Engineer: The target is the 2'-5' RNA ligase from Sphingobacterium: MQIVKSIKENLKSKIGWFHSCHSLAHITICEYHADLETLSKIKKQVAEVLKYEGSQYVYFDTYNAFRNGAFYIAPALKSKQFLKKKMEAITKINISTLLSKCDEPHLTVGRDLNPEKLAVAVESFKAIDLDFFCSSIFLRKYNPAREQYDIIEEFKFGNFPKPPLEEGQLTFNF

The starting minibinder is: SLEELLAGSPKTFFSTREEMEAWVKAAVELYKAGIPDRAFLPLENDPDDEDAPPERLKRLRKDNPNAQLVQIII

A model of the two together, with the target as the first chain:
Amino acid sequence: MQIVKSIKENLKSKIGWFHSCHSLAHITICEYHADLETLSKIKKQVAEVLKYEGSQYVYFDTYNAFRNGAFYIAPALKSKQFLKKKMEAITKINISTLLSKCDEPHLTVGRDLNPEKLAVAVESFKAIDLDFFCSSIFLRKYNPAREQYDIIEEFKFGNFPKPPLEEGQLTFNF
Amino acid sequence: SLEELLAGSPKTFFSTREEMEAWVKAAVELYKAGIPDRAFLPLENDPDDEDAPPERLKRLRKDNPNAQLVQIII
């Protein structure tokens, strides 16, 4: 994800500071509010959902924008489908403290850009070829002292085949 | 019209780069004319987004004293 950091620094050199200019590259799935008990439930349910999720290379090949002033790097079609499935699997978790969810996978370069700054971004960045092996989902917690989110846990995909409709597929060493 | 161009959902994205470029050019003209655009103000003037994380956390903690903000990301 070093490429995304370089793009953010390049854009900052042209338009000055913007929201997300110093944040690490990520794809947001959702946000909750949680006490310790709820956080424990979230962790447990995320781990269970990911048990049967597969890993895949994901490819990003275009720039796009949201009409709210966000400029982002978009996945190629097959990678978008893969990412949407992962995001849907997580957002189906029934936790009552859900605050927001995202259903369009995107790597934010900058957000809250006014139209003139967005125009500079669109003109300055035309082609992208970025990939990474998507094998984990992360939990971030807001740290008031740093005014940033800290990664507090990694959940690796289990890559197990999903159980059949009739129970009979178990891990046996044969 | 420009108003029609800017009437879309704040989180709508563009089908082609040409569509994005055309929209941005029109948005720049509106911005230079001094016309506020809800699509470019939702983070600052949207009631749901006007709270920064510190202020959002303070508000949440009135009813949930031990609440933290947590995100799931890739």

Analyst: All structures and binding outcomes here are computed, with no measurements behind them.

Engineer: What do R17D and L69E do in the first trial?

Analyst: Predicted binding is weaker, so the start remains the running best. In the binder's second helix, Arg17 hydrogen-bonds to the backbone of target Val122 and Phe125, whereas aspartate only grazes target Tyr63. In the binder's strand, Glu69 keeps the backbone bond to target Tyr142 but loses leucine's packing against it. Either loss could matter.

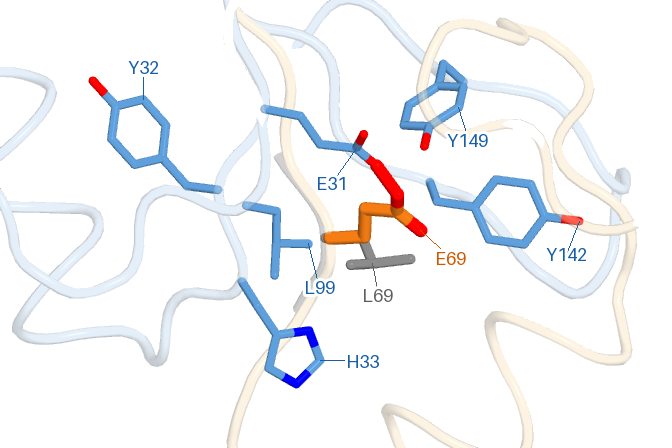
L69E near target Glu31 and Tyr142, with the old side chain gray, the new one orange and target residues blue. The close-ups each come from a single predicted structure, whose polar contacts are dashed; the discussion ignores those that don't recur across predictions.

Engineer: What about W23Y, in the second helix?

Analyst: It ranks higher and becomes the running best. Both rings rest against target Arg67, but tyrosine also hydrogen-bonds to that residue's backbone, which probably explains the gain.

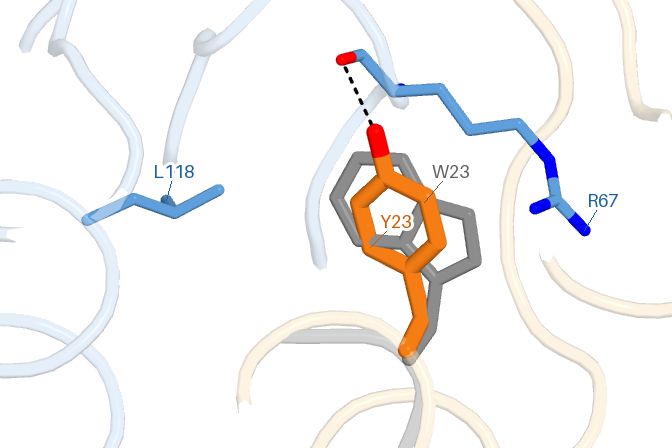
W23Y beside target Arg67 and Leu118.

Engineer: And Y23F with I72L?

Analyst: The pair is predicted to diminish binding. Phenylalanine lacks the hydroxyl that bonds to target Arg67. In the strand, Leu72 trades target Ile90 for neighbors including Val46 and Leu139. The missing bond is a plausible cause, though neither substitution is isolated.

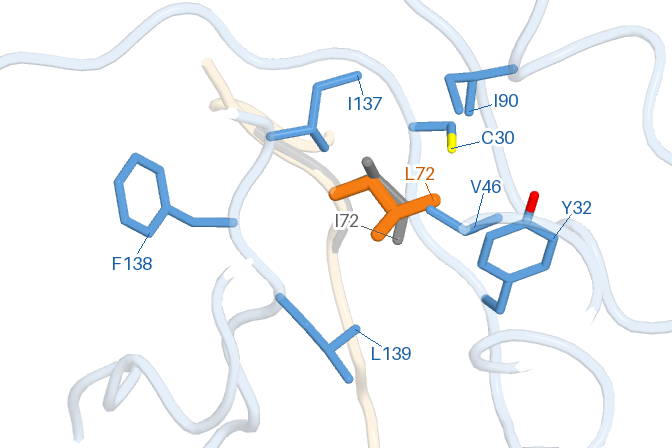
I72L among target Val46, Ile90, Ile137 and Leu139.

Engineer: How does Y31E fare, further along the second helix?

Analyst: It ranks lower. Binder Tyr31 hydrogen-bonds to target Asn114 and lies across Asn114, Pro115 and Glu116. Glutamate keeps only the Pro115 packing and brings its negative charge near target Glu116, so repulsion may contribute.

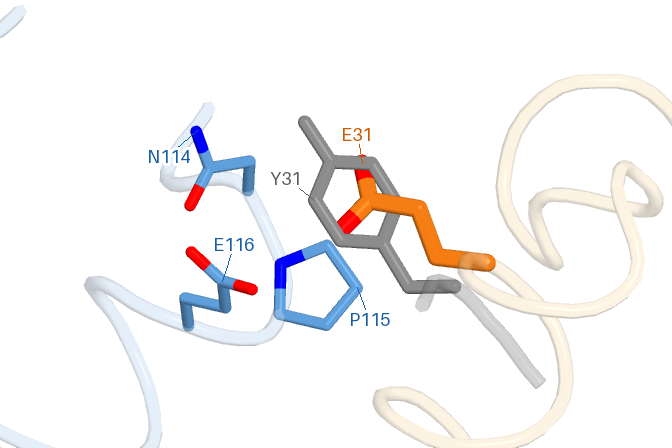
Y31E against target Asn114, Pro115 and Glu116.

Engineer: What happens with L60V and I72A?

Analyst: Predicted binding is stronger, and both carry forward. In the third helix, Val60 meets target His33 and Leu99 as leucine did. Binder Ala72 gives up packing against target Cys30 and Ile90 but preserves the backbone bonds to Ile29 and Cys30. Elsewhere, binder Asp37 gains a salt bridge to target Arg67. The local contacts don't explain the improvement.

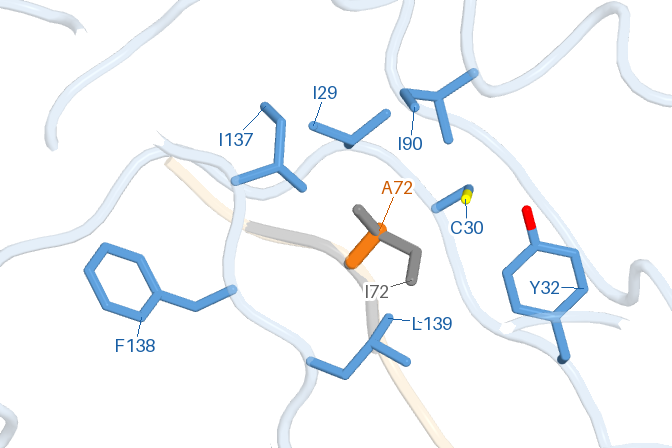
I72A near target Ile29, Cys30 and Ile90.

Engineer: And V60F on its own?

Analyst: That ranks lower. Phenylalanine still touches target His33 and Leu99, but contacts rearrange elsewhere, with binder Gly8 and Asp37 losing their bonds to target Arg67. The bulky ring may alter how the binder settles.

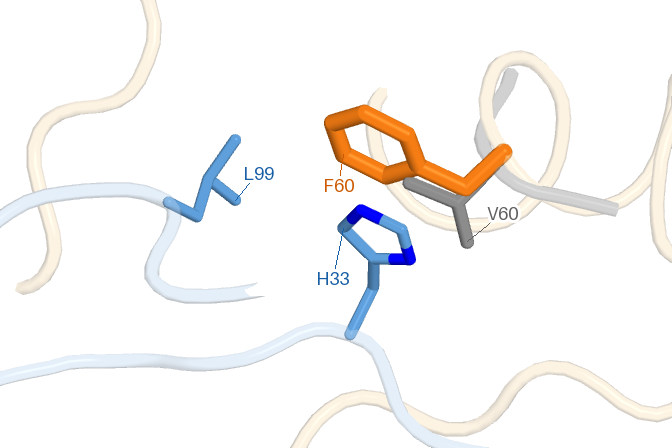
V60F beside target His33 and Leu99.

Engineer: What comes of F13G with P53A?

Analyst: They are predicted to boost binding and join the running best. Glycine gives up the loop's ring contacts with target Phe66 and Glu104, while Ala53, in the third helix, retains proline's contacts with target Tyr142 and Tyr149. Binder Phe14 now leans on target Arg67. A more flexible loop might fit better, but the credit can't be divided.

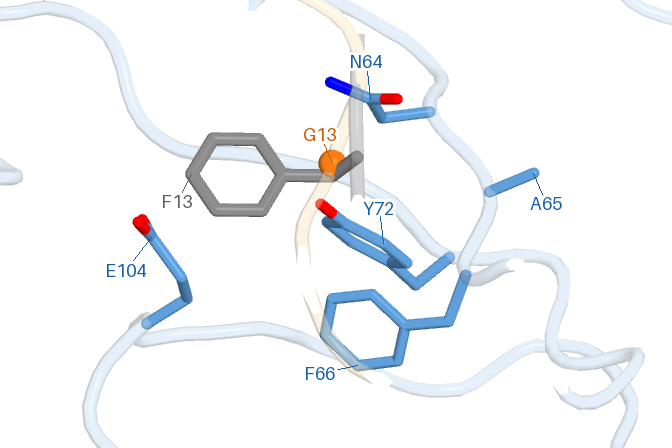
F13G near target Phe66, Tyr72 and Glu104.

Engineer: How about N45R, in the loop before the third helix?

Analyst: Predicted binding is weaker. A backbone hydrogen bond to target Ser100 disappears. Arginine forms a salt bridge with target Asp112 but also approaches the positive Arg111, and binder Asp48 loses its bonds to target His106 and Arg111. Those costs seem to outweigh the new bridge.

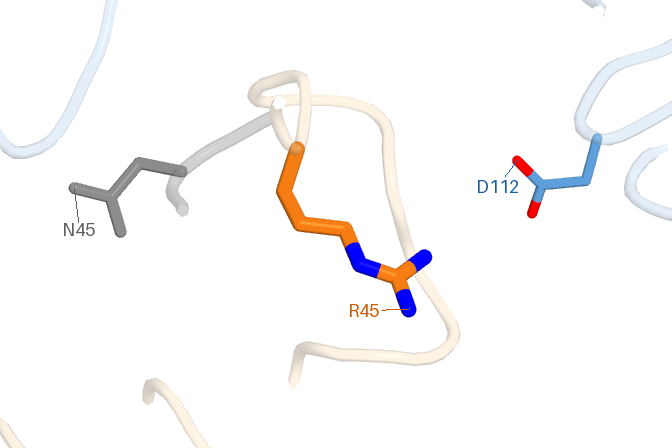
N45R near target Asp112, with the old binder overlaid on the new pose.

Engineer: What do E50V and V70L give?

Analyst: The ranking is about level, so neither is kept. Valine in the third helix still touches target Tyr149 but cannot make Glu50's salt bridge to target Arg140. In the strand, Leu70 exchanges packing against target Leu139 for Tyr32 and Ile42. The effects may cancel, or both may be small.

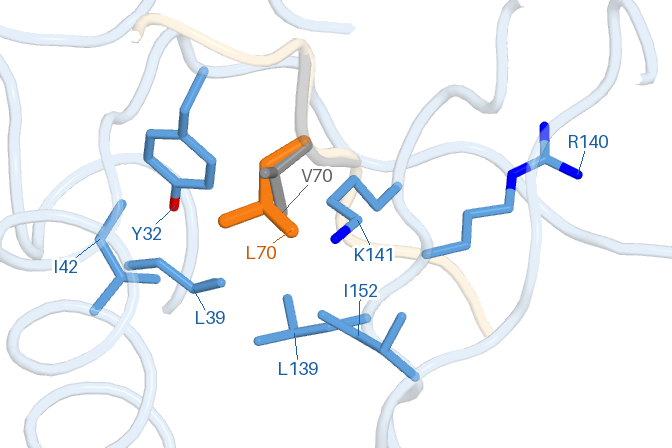
V70L among target Tyr32, Leu39, Ile42 and Leu139.

Engineer: And F40W with A72W?

Analyst: Predicted binding is essentially unchanged, and the running best stands. At loop position 40, contact moves from target Asp112, Leu113 and Asn114 to Pro115. Binder Trp72 keeps its backbone bonds, reaches hydrophobic target residues including Val46, Ile90 and Phe155, and hydrogen-bonds to Tyr32. There appears to be room for a large ring, but filling it brings no net gain in this pair.

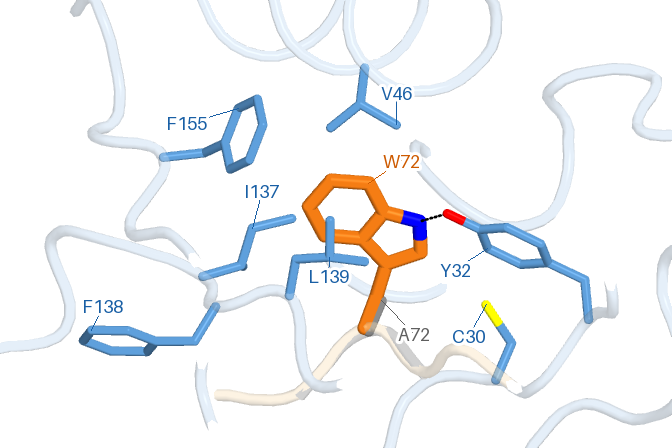
A72W among target Tyr32, Val46, Leu139 and Phe155.

Engineer: Where do G13P and Y31D land?

Analyst: They rank about the same and aren't carried forward. Proline adds a loop contact with target Glu104, while aspartate retains only target Pro115 among tyrosine's partners. Unlike the longer glutamate, it shows no close approach to target Glu116. That may make it less costly, or proline may compensate.

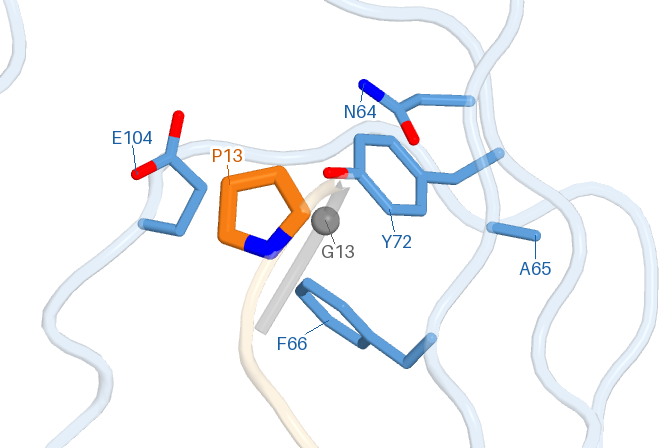
G13P near target Phe66 and Glu104.

Engineer: What about D37L and D51Q?

Analyst: This pair ranks higher, giving a new running best. Loop residue Asp37 has no steady partner in the preceding design, and leucine merely brushes target Pro115. In the third helix, Gln51 keeps the hydrogen bond to target His19 and adds packing there, shedding both a salt bridge to target Arg111 and an unfavorable approach to Asp112. Less negative charge may help, though either substitution could be responsible.

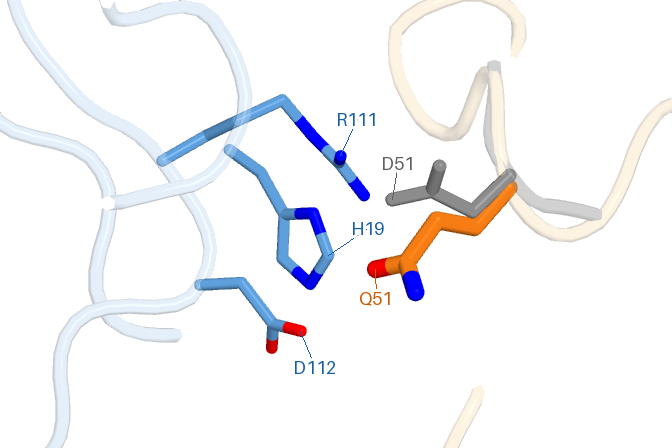
D51Q beside target His19, Arg111 and Asp112.

Engineer: How do G8Y and D46S compare?

Analyst: Predicted binding is much weaker. Both loop positions scarcely reach the target before or after, so their own contacts don't explain it. However, binder Leu5 and Pro10 lose backbone bonds to target Arg67, and Pro10 also loses its bond to target Asn68. That suggests a changed loop shape.

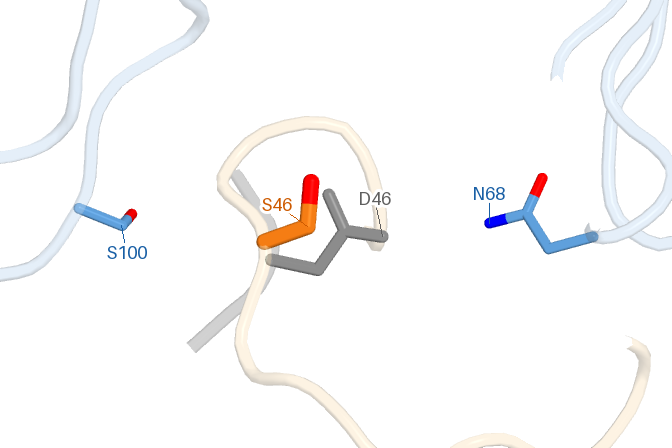
D46S near target Asn68 and Ser100.

Engineer: And P10I with F14R, in the loop after the first helix?

Analyst: They rank far lower. Isoleucine loses proline's backbone bonds to target Arg67 and Asn68. Binder Phe14 bonds through its backbone to target Asn64 and nestles against Ala65 and Arg67, whereas arginine finds no stable partner. Binder Leu5 and Thr12 also lose their bonds to Arg67, so the pair probably unseats this loop.

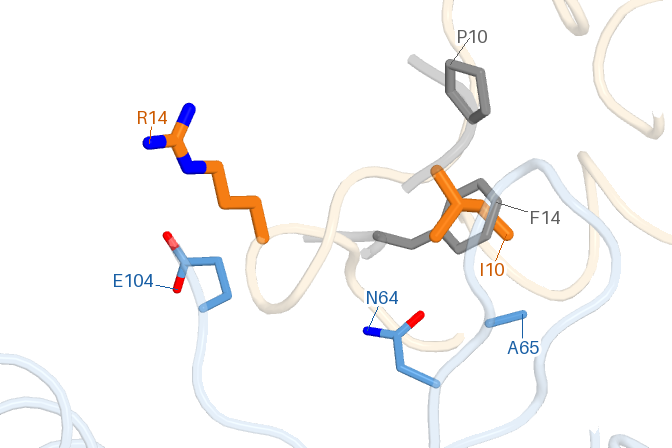
P10I and F14R near target Asn64, Ala65 and Glu104, with the old binder overlaid on the new pose.

Engineer: What follows from Q51D and Q68E?

Analyst: Predicted binding hardly moves, so the running best stays. Binder Asp51 regains the salt bridge to target Arg111 while holding on to His19. In the strand, Glu68 reproduces glutamine's backbone bond to target Ala34 and packing against Lys141. This cautions against crediting Gln51 alone for the earlier gain.

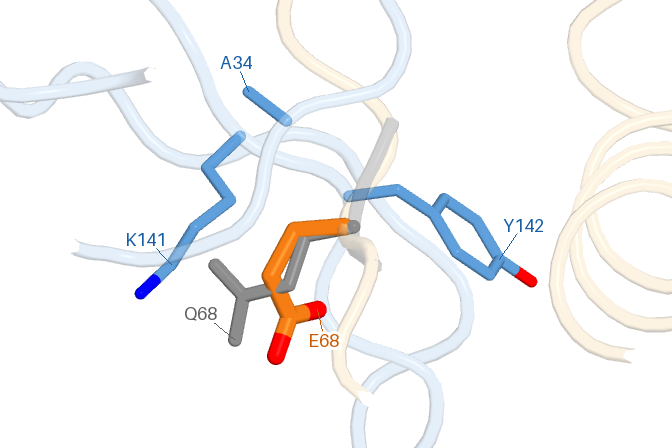
Q68E beside target Ala34, Lys141 and Tyr142.

Engineer: What about Y23K and I74R?

Analyst: They are predicted to diminish binding sharply. Lysine replaces tyrosine's hydrogen bond and packing with a like charge beside target Arg67. At the strand's end, arginine loses Ile74's backbone bond to target Ile27 and its hydrophobic contacts, including target Ile29 and Phe132. The binder shifts position, and either charge could be to blame.

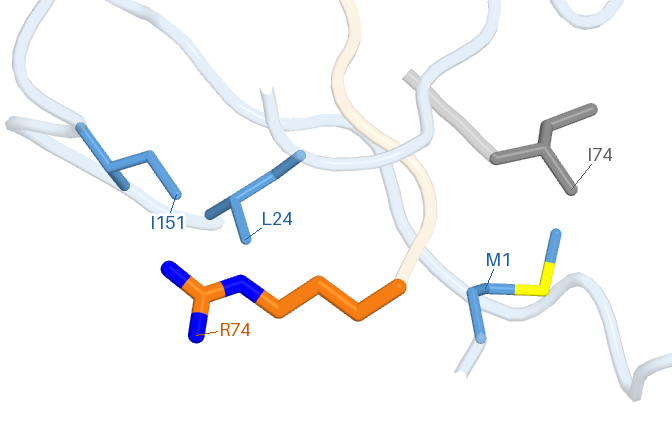
I74R near target Met1, Leu24 and Ile151, with the old binder overlaid on the new pose.

Engineer: And P47A with A72R?

Analyst: That variant ranks much lower. Alanine loses the loop proline's contacts with target Thr28 and Ser100. Binder Arg72 loses the backbone bonds to target Ile29 and Cys30, and the binder moves. A charge probably fits poorly in this hydrophobic site, although P47A may contribute.

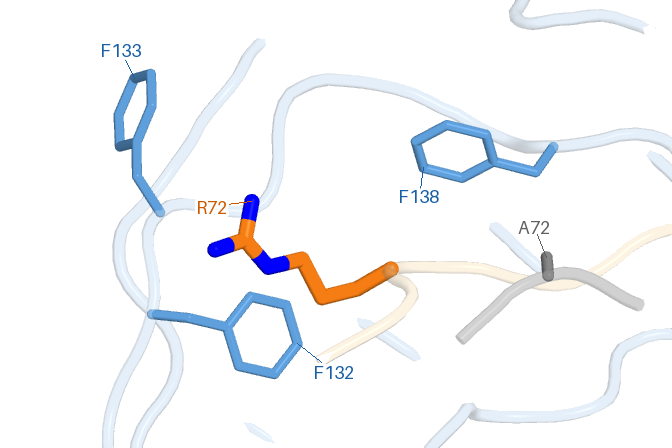
A72R near target Phe132, Phe133 and Phe138, with the old binder overlaid on the new pose.

Engineer: Which design is best overall?

Analyst: The one carrying F13G, W23Y, D37L, D51Q, P53A, L60V and I72A. It ranks far higher than the start, with a confidently predicted interface: SLEELLAGSPKTGFSTREEMEAYVKAAVELYKAGIPLRAFLPLENDPDDEQAAPERLKRVRKDNPNAQLVQAII

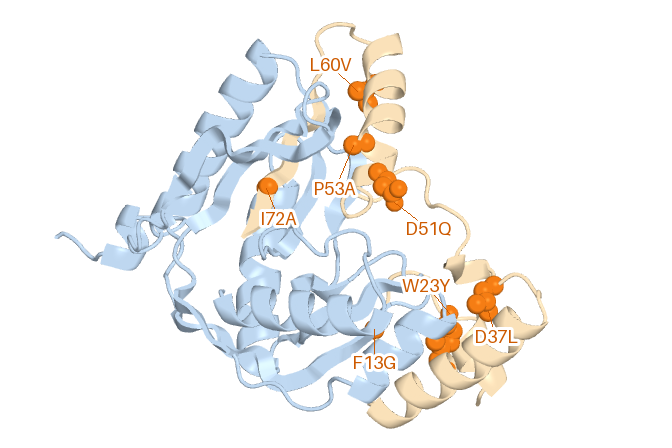
The final complex, with the target pale blue, the binder pale orange and side chains that differ from the start as orange spheres.

Engineer: What does this target want from a binder?

Analyst: The predictions favor a binder strand at positions 68 to 74 that pairs with the target's backbone, with hydrophobic side chains at 69, 70, 72 and 74. Alanine suffices at 72. In the second helix, they favor Tyr23 bonding to target Arg67, the only gain traced to a single substitution, alongside Arg17 reaching the target's backbone and Tyr31 covering target Pro115. Position 60 prefers compact valine to phenylalanine. The best design also keeps Gly8, Pro10 and Phe14 in the loop along target Asn64 to Asn68.

The predictions disfavor glutamate at binder position 31 and arginine at 45. On the less certain evidence of paired substitutions, they also disfavor acidic residues at 17 and 69 and positive charges at 14, 23, 72 and 74.